# An antibody Fv against the K structural protein

The target was the K structural protein, possibly a single domain of it. The site under study combined an N-terminal loop, a central loop and strand, and a C-terminal stretch of helix, loop and strand.

Target sequence: MDLNLKVESFTQDRRDWLGSAHGTDAPVSVTLDVSKFTKATHYPDGYIKSGLPLGKITTGGKYGPYDDTATDGRQTLVGFLFTAQDVDARKVASTSVVGSMLIHCFIREAKLPVAVDAAGKTDVAGRIIFV

Starting Fv: VH: DVQLQESGPSLVKPSQTLSLTCSVTGDSISLYFWSWIRKFPGNRLEYMGYVFFSGSTSYNPSLKSRISITRDTSKNQYYLDLNSVTTEDTATYYCANILSDYWGQGTLVTVSA VL: DIVLTQSPATLSVTPGNSVSLSCRASQSVNSALHWYQQKSHESPRLLIKYASTRASGIPSRFRGRGRGTRFRLSINSVETEDFGMYFCQQFYNELFTFGGGTKLEIK

Predicted structure:
Amino acid sequence: MDLNLKVESFTQDRRDWLGSAHGTDAPVSVTLDVSKFTKATHYPDGYIKSGLPLGKITTGGKYGPYDDTATDGRQTLVGFLFTAQDVDARKVASTSVVGSMLIHCFIREAKLPVAVDAAGKTDVAGRIIFV
Amino acid sequence: DVQLQESGPSLVKPSQTLSLTCSVTGDSISLYFWSWIRKFPGNRLEYMGYVFFSGSTSYNPSLKSRISITRDTSKNQYYLDLNSVTTEDTATYYCANILSDYWGQGTLVTVSA
Amino acid sequence: DIVLTQSPATLSVTPGNSVSLSCRASQSVNSALHWYQQKSHESPRLLIKYASTRASGIPSRFRGRGRGTRFRLSINSVETEDFGMYFCQQFYNELFTFGGGTKLEIK
């Protein structure tokens, strides 16, 4: 018997992490590598929240969560996920999801779903402003 | 290394348009907030506004519709136009990146009859 | 507009002594505040970013602190090259503003 689960909260992502509408008219299309995401950290409710800090995976050009300790390219902050992404928890590891990323914006730091360290702020200095 | 250099007239008559160019070498202008800032004779700094690569702008409300900041990505340049100047616009004008330590040398513009 | 009020307007100090400069915002800017130094006939130079982080190449005698509406720049053991103007600047929103400045001069 197959039970369908609905993730209602996905459509209620309000982007409280945005400090203004500035720069939100020019997001960049990205492909997320879901295998780099952890359910408990990044999608405990079945979706990846907007505002998640992103890094680019050098091999293949997909994106994953910013991780200053990574060695695959994600150690460099590139931008922030603009739209929440629904993730089926049963399709872990090999699923890719298309989304959008902001590379130029104002960020309310305290409202981010995952904190950004000083190294990450340096990576985007000059185009992303933390308030 | 990024270098910024202002160019334009050093003397402008009242009611004319002050037009300045900032030439950027080194890094790409495409990912940065590019600003104009001026220093008045009394050492007060005024942030005039910025343009981003996309063409998005933000202007100091005190300059209202007199100011225009534009860019030409093919020349790696951005521009200041300040309309209807008065002697109160006499200042040293800087182009700068607002979040980094990149400043032009500054250019003194005098507005007098 | 977010108004930044710097005090004192002028601070006279003997080299080797320490000083503290104040910047007060008319509303909270969280940590979105920079400190700049400007010496005579030079362009401004970024000293402190995000209220407390020294910019590249800035000596450790410069220290920033504060959050919200009250900020301080400390200079331990002032050196002769430190004399000049000091400005705070907020970037909490797209309408950036500068403080009126503090002149640091030799006593």
């Amino acid at each position: 018997m197959d039970l369908n689960l609905k993730v209602e909260s996905f459509t209620q992502d309000r982007r409280d992490w945005l400090g203004s509408a500035h720069g939100t008219d020019a997001p960049v299309s990205v492909t997320l590598d879901v295998s780099k995401f952890t359910k408990a950290t990044h999608y405990p409710d079945g979706y990846i929240k907007s505002g998640l800090p992103l890094g680019k995976i050098t091999t293949g050009g997909k994106y994953g969560p910013y991780d200053d300790t990574a060695t695959d390219g994600r150690q460099t902050l590139v931008g922030f996920l603009f739209t929440a992404q629904d993730v089926d928890a049963r399709k872990v590891a090999s699923t890719s999801v298309v989304g959008s990323m902001l590379i130029h914006c104002f960020i309310r730091e305290a409202k981010l779903p995952v904190a950004v360290d000083a190294a990450g702020k340096t990576d985007v200095a000059g185009r992303i402003i933390f308030v | 290394d990024v270098q910024l250099q202002e160019s334009g007239p050093s003397l402008v008559k009242p009611s004319q348009t002050l037009s300045l160019t900032c030439s950027v070498t080194g890094d790409s202008i495409s990912l940065y907030f590019w600003s104009w800032i001026r220093k008045f004779p009394g050492n007060r700094l005024e942030y005039m506004g910025y343009v981003f690569f996309s063409g998005s702008t933000s202007y100091n409300p005190s300059l209202k519709s007199r100011i225009s900041i534009t860019r030409d990505t093919s020349k790696n340049q951005y521009y200041l136009d300040l309309n209807s100047v008065t002697t109160e616009d006499t200042a040293t004008y800087y182009c700068a990146n607002i979040l980094s330590d990149y400043w032009g040398q500054g250019t003194l513009v005098t507005v007098s009859a | 507009d977010i108004v930044l009020t710097q005090s004192p307007a002028t601070l006279s100090v003997t080299p080797g002594n320490s000083v503290s400069l104040s910047c007060r915002a008319s509303q909270s800017v969280n940590s979105a505040l920079h400190w700049y130094q400007q010496k005579s006939h030079e362009s401004p130079r970024l000293l402190i970013k995000y209220a407390s982080t020294r910019a590249s190449g800035i000596p450790s005698r410069f220290r920033g602190r504060g959050r919200g509406t009250r900020f301080r720049l400390s200079i331990n053991s002032v050196e002769t090259e430190d004399f000049g103007m000091y400005f705070c600047q907020q970037f909490y929103n797209e309408l950036f503003t500068f403080g009126g400045g503090t002149k640091l001069e030799i006593k």

All structures were computed, as was every verdict on whether a replacement helped, harmed or spared binding; nothing was measured. Binder residues carry H: or L: for the heavy or light chain, and target residues have no prefix, so H22 is a target histidine. Numbering runs sequentially along each chain and follows no antibody scheme. A script made each design from the best one so far, called the parent.

## The heavy-chain loops

Design 1 combined H:L31Q in CDR-H1 with H:Y50D in CDR-H2, and the model found it less likely to bind than the starting Fv. Both replacements exchanged a largely hydrophobic side chain for a more polar one. Neither Fv could be placed reliably on the target, so no contacts explained the decline. The starting Fv remained the parent.

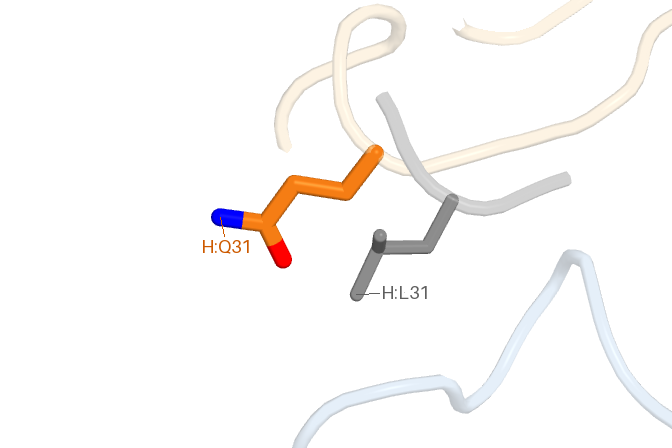
H:L31Q is shown with the old binder laid onto the new pose, the old side chain gray and the new one orange; target residues, blue in other close-ups, are too distant to be drawn. Throughout, dashed lines are the polar contacts of just the one model drawn; a bond that most other predictions lack is treated as absent in the text.

Design 2 made the single replacement H:L99F in CDR-H3 and was more likely to bind, by the model. Where the leucine version had no dependable placement, H:F99 rested against I129 on the target's C-terminal strand. A phenyl ring offers a broader surface than leucine, which probably suited this hydrophobic patch. This design became the parent.

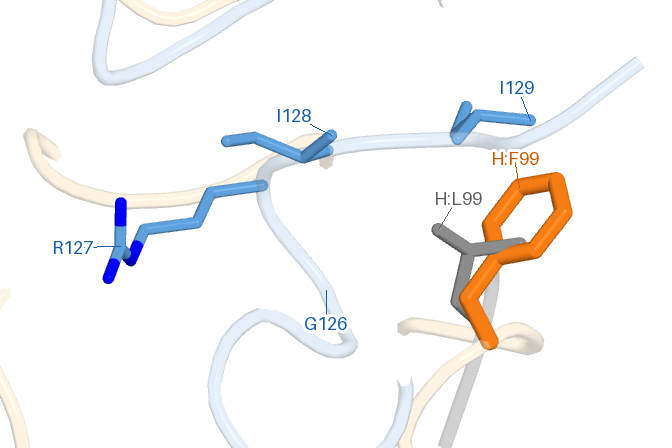
H:L99F is shown with target residues G126, R127, I128 and I129.

## CDR-L3 and the neighbouring heavy-chain surface

In design 3, L:Y92R and L:E94N, both in CDR-L3, lowered the predicted likelihood of binding. In the parent, L:E94 hydrogen-bonded to S20 and H22 and lay against H22 and F106, while L:Y92 only grazed R108 and V131. The variant could not be positioned with confidence. Perhaps this parent depended on the glutamate's contacts, but the two replacements were not separated. The parent was retained.

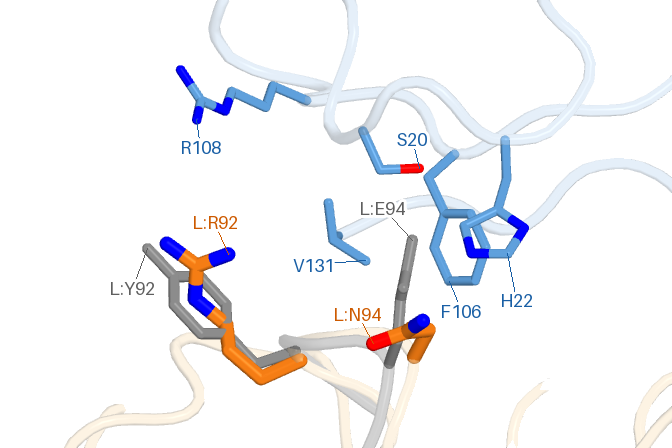
L:Y92R and L:E94N appear with target residues S20, H22, F106, R108 and V131.

Design 4 brought together H:F33L in CDR-H1, H:S100K in CDR-H3 and L:E94N, and the model rated it more likely to bind. H:L33 kept the hydrogen bond between its backbone and that of G126, but gave up the ring's packing against G126, R127 and I129. H:K100 leaned on A125, whose backbone the serine had hydrogen-bonded, and L:N94 made only faint contact with H22. Elsewhere, L:Y92 gained a hydrogen bond to R108, and H:N97 lost one to the G126 backbone.

With so much contact lost, the structure did not readily explain the gain. All three replacements were carried forward, none with individual credit.

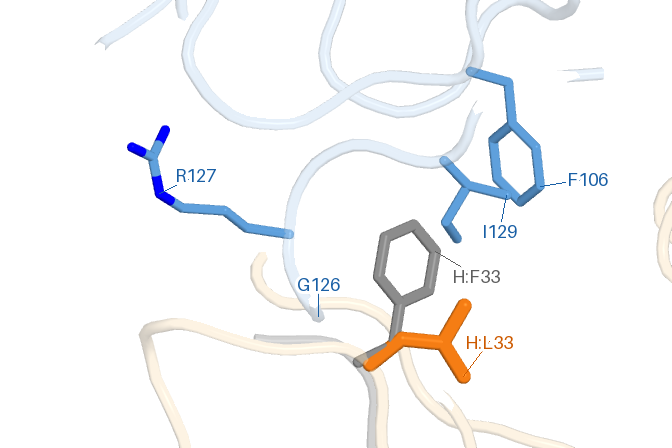
H:F33L is shown beside target residues F106, G126, R127 and I129.

Pairing H:S56D in CDR-H2 with L:Y92R made design 5 a likelier binder in the model. The serine had only brushed H22, whereas H:D56 packed against it and hydrogen-bonded to the G23 backbone; a carboxylate is a good acceptor for an exposed backbone NH. L:R92 lost the tyrosine's bond to R108 and scarcely reached V131, from which L:A32 also withdrew. New packing joined H:L31 to I103, H:L33 to F106 and H:Y50 to H22.

The closer heavy-chain fit plausibly outweighed the light-chain losses, and this design became the parent. It contained both replacements from design 3, a reminder that a result belongs to the sequence in which it was obtained.

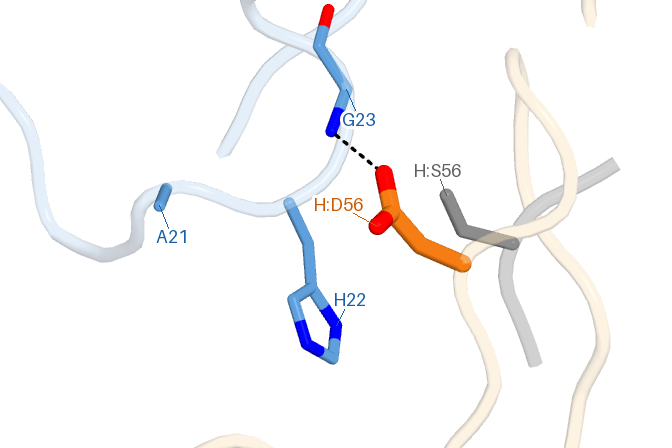
H:S56D is drawn with target residues A21, H22 and G23.

## Around the target's histidines and strands

Design 6 carried H:L33M and H:Y50V and was far less likely to bind, by the model. H:Y50 had hydrogen-bonded to H22 and packed against H22 and F106; the short valine held no lasting contact. H:M33 preserved the backbone bond to G126 but lay against R127 and I129 instead of F106. The Fv shifted, separating H:L31 from I103 and H:F52 from G23 and H104. Loss of the tyrosine seemed the likelier cause, though it was not isolated. Neither replacement was kept.

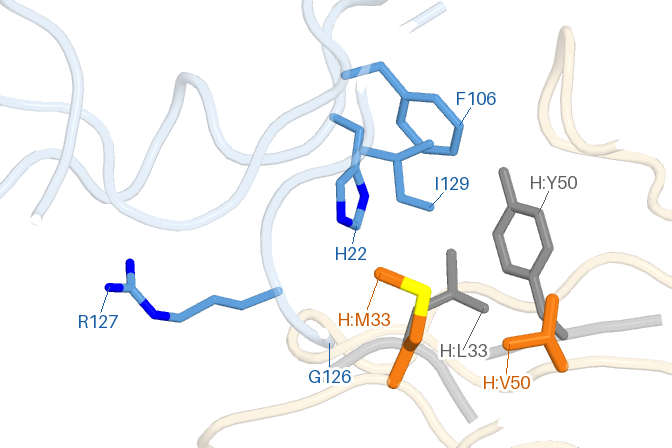
H:L33M and H:Y50V are shown with target residues H22, F106, G126, R127 and I129.

With H:F53L, L:Y50W and L:F91S, design 7 had a much lower modelled chance of binding. In the parent, H:F53 covered A26 and H104, and L:F91 met I129. L:Y50, in CDR-L2, lay against K121 and F130 and hydrogen-bonded to the F130 backbone. Two rings were removed and the third was enlarged and lost its hydroxyl, so any of the three could have mattered. The variant had no reliable placement and was dropped.

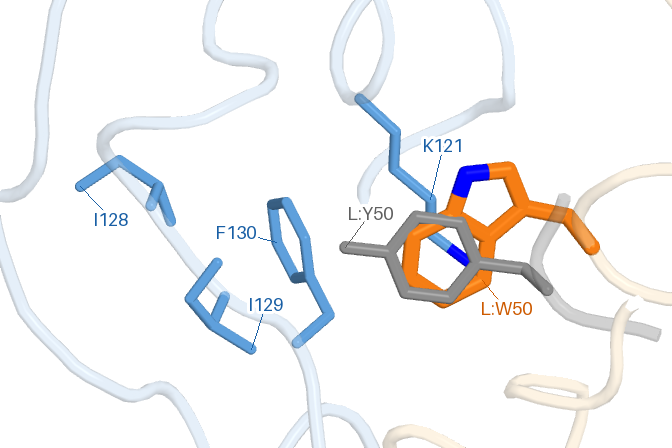
L:Y50W appears with target residues K121, I128, I129 and F130.

Design 8 placed H:F53S and H:T57K in CDR-H2, leaving the predicted likelihood of binding about the same. H:S53 no longer reached A26, but still touched H104 and now hydrogen-bonded to it. H:K57, like the threonine, only skimmed H22. The H:S54 hydrogen bond moved from D25 to the G23 backbone, while H:F52 gained contact with I129 and H:F99 with G126. These adjustments may have compensated for the missing ring. The parent stayed as it was.

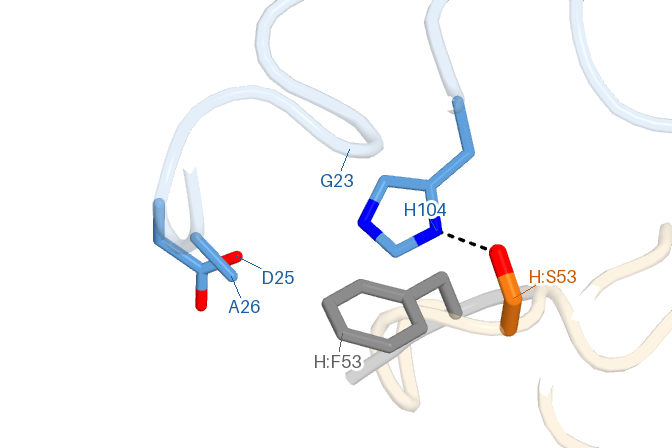
H:F53S is shown with target residues G23, D25, A26 and H104.

Design 9, with H:L33F and H:S54G, was about as likely to bind as the parent, by the model. The restored phenylalanine kept the F106 contact and the G126 backbone bond, and added packing against R127 and I129. Glycine, having no hydroxyl, lost the bond to D25. H:N97 regained its bond to the G126 backbone, and L:F96 reached I129. Gains and losses may have cancelled, or neither may have mattered much. The pair was not adopted.

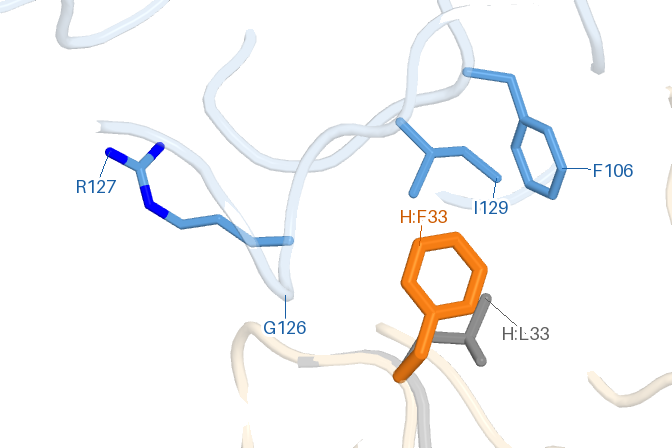
H:L33F is drawn beside target residues F106, G126, R127 and I129.

## The CDR-H2 turn

Design 10 introduced H:G55S and H:T57A, and binding became more likely in the model. Before and after, H:55 made no sustained target contact and H:57 only grazed H22, so direct contacts did not explain the result. Further away, H:L33 gained packing with I129, H:F99 with G126 and L:A32 with V131, while H:K100 lost contact with G126. Serine restricts a backbone more than glycine does, so a change in loop shape was one possibility. This design became the parent.

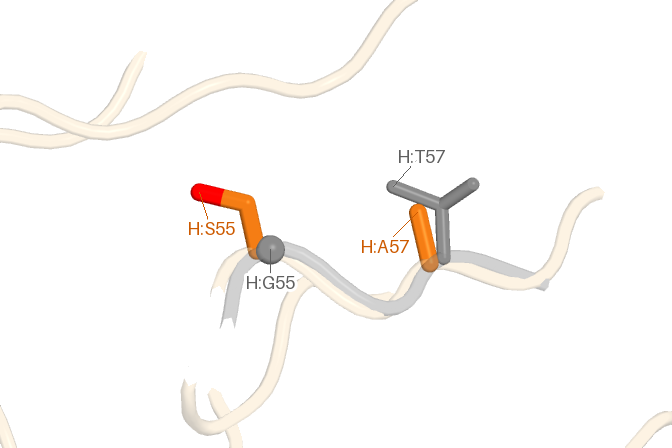
H:G55S and H:T57A are shown, with no target residue near enough to be drawn.

## Aromatic positions in CDR-H1, CDR-H2 and CDR-L2

The lone replacement H:Y32V made design 11 far less likely to bind, by the model. Valine still touched G126 and R127, as tyrosine had, but its neighbours lost contacts: H:L31 with R127 and H:L33 with I129. The large ring may therefore have supported the seating of CDR-H1 in a way that a small, branched side chain could not. The parent kept its tyrosine.

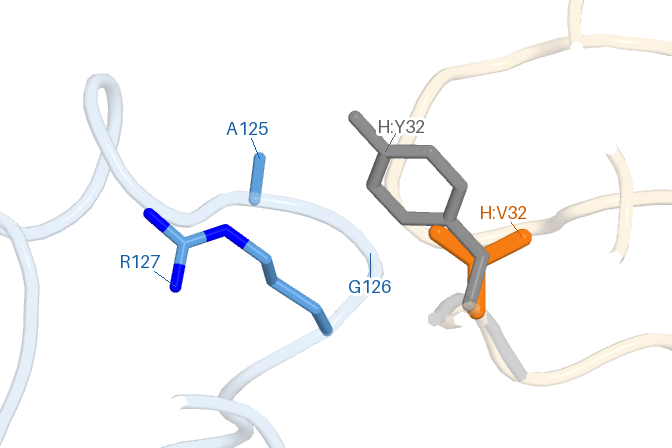
H:Y32V appears with target residues A125, G126 and R127.

For design 12, which combined H:Y32K and L:Y50R, the predicted chance of binding fell steeply. The parent's H:Y32 lay against R127 and its L:Y50 against K121, so each replacement brought a positive charge toward another while removing a ring. Repulsion and lost packing were both plausible, but the variant gave no trustworthy structure in which to check. It was discarded.

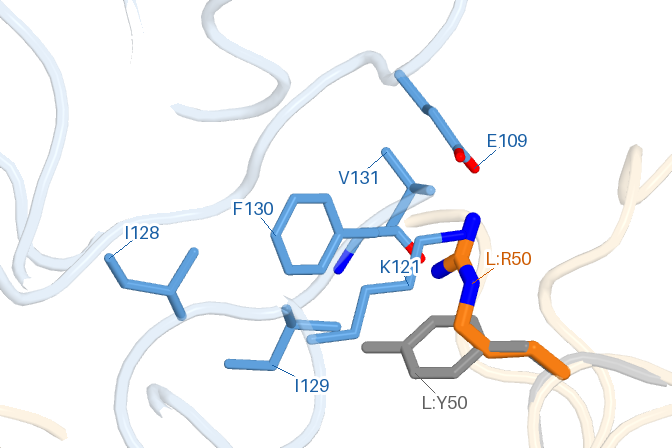
L:Y50R is shown with the variant laid onto the parent's pose, near target residues E109, K121, I129, F130 and V131.

Design 13 joined H:F52W to H:D56G, and the model judged it much less likely to bind. H:F52 had nestled among H22, G23, H104, C105, F106 and R127. Tryptophan occupied much the same place, trading G23 for I129, while H:G56 lost the aspartate's hold on H22 and G23. H:L33 also parted from F106 and I129, and H:Y50 lost its bond to H22. The bulkier ring may have pushed its neighbours away, or glycine may have loosened the loop. The parent was unchanged.

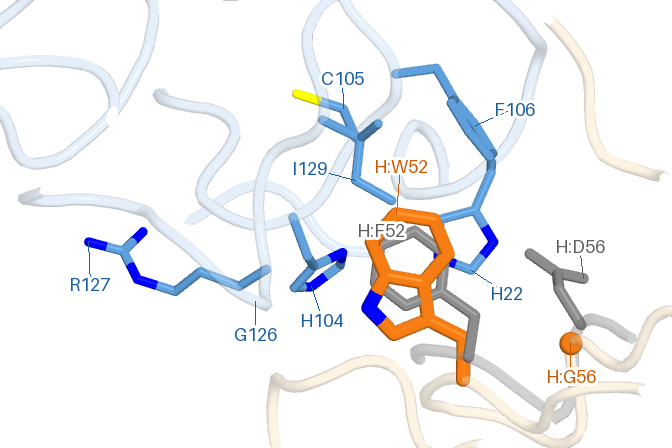
H:F52W and H:D56G are drawn with target residues H22, H104, C105, F106, G126, R127 and I129.

Design 14 altered CDR-L2 with L:Y50L and L:T53N, giving a far less likely binder in the model. L:T53 had hardly touched A118, whereas L:Y50 supplied packing and a hydrogen bond to the F130 backbone that a leucine side chain could not make. This pointed toward the tyrosine, although the variant could not be placed reliably. Neither replacement was retained.

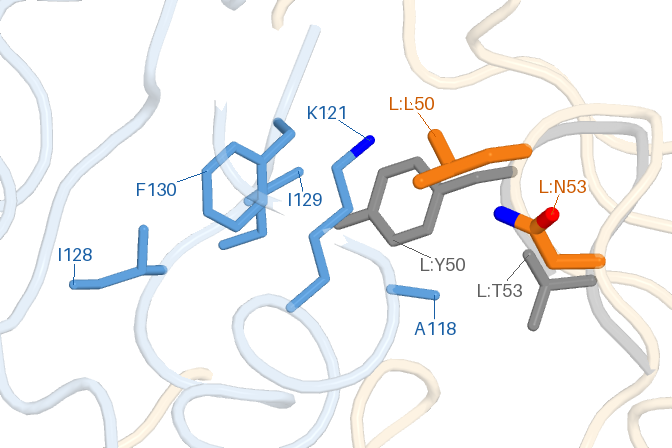
L:Y50L and L:T53N are shown with the variant laid onto the parent's pose, beside target residues A118, K121, I128, I129 and F130.

## The whole interface

Design 10 was the best overall, with a confidently predicted interface and a far higher modelled likelihood of binding than the starting Fv. It carried H:F33L, H:G55S, H:S56D, H:T57A, H:L99F, H:S100K, L:Y92R and L:E94N.

Final Fv: VH: DVQLQESGPSLVKPSQTLSLTCSVTGDSISLYLWSWIRKFPGNRLEYMGYVFFSSDASYNPSLKSRISITRDTSKNQYYLDLNSVTTEDTATYYCANIFKDYWGQGTLVTVSA VL: DIVLTQSPATLSVTPGNSVSLSCRASQSVNSALHWYQQKSHESPRLLIKYASTRASGIPSRFRGRGRGTRFRLSINSVETEDFGMYFCQQFRNNLFTFGGGTKLEIK

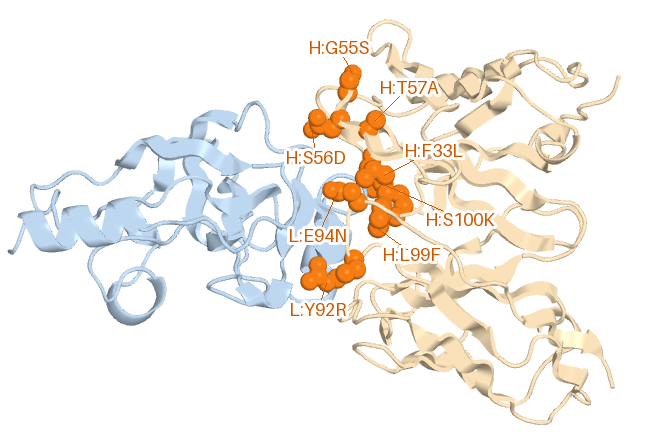
The final complex is shown with the target pale blue, the binder pale orange and the side chains that differ from the start as orange spheres.

The predictions favoured aromatic side chains against this target, supported by hydrogen bonds to its backbone. The clearest evidence came from single replacements: phenylalanine over leucine at H:99, beside I129, and tyrosine over valine at H:32, beside G126 and R127. Combined replacements suggested keeping tyrosine at H:50 for H22 and F106, tyrosine at L:50 for K121 and F130, phenylalanine at H:52 between the target's loops, and aspartate at H:56 for the G23 backbone.

There was more freedom at H:33, where leucine and phenylalanine both served and the bond to G126 came from the backbone, and at H:53 and H:54. Serine at H:55 and alanine at H:57 were favoured as a pair despite having little target contact. The model disfavoured designs that replaced the tyrosines at H:32, H:50 or L:50, including with positive charges facing R127 and K121, or that enlarged H:F52 while removing the H:D56 side chain.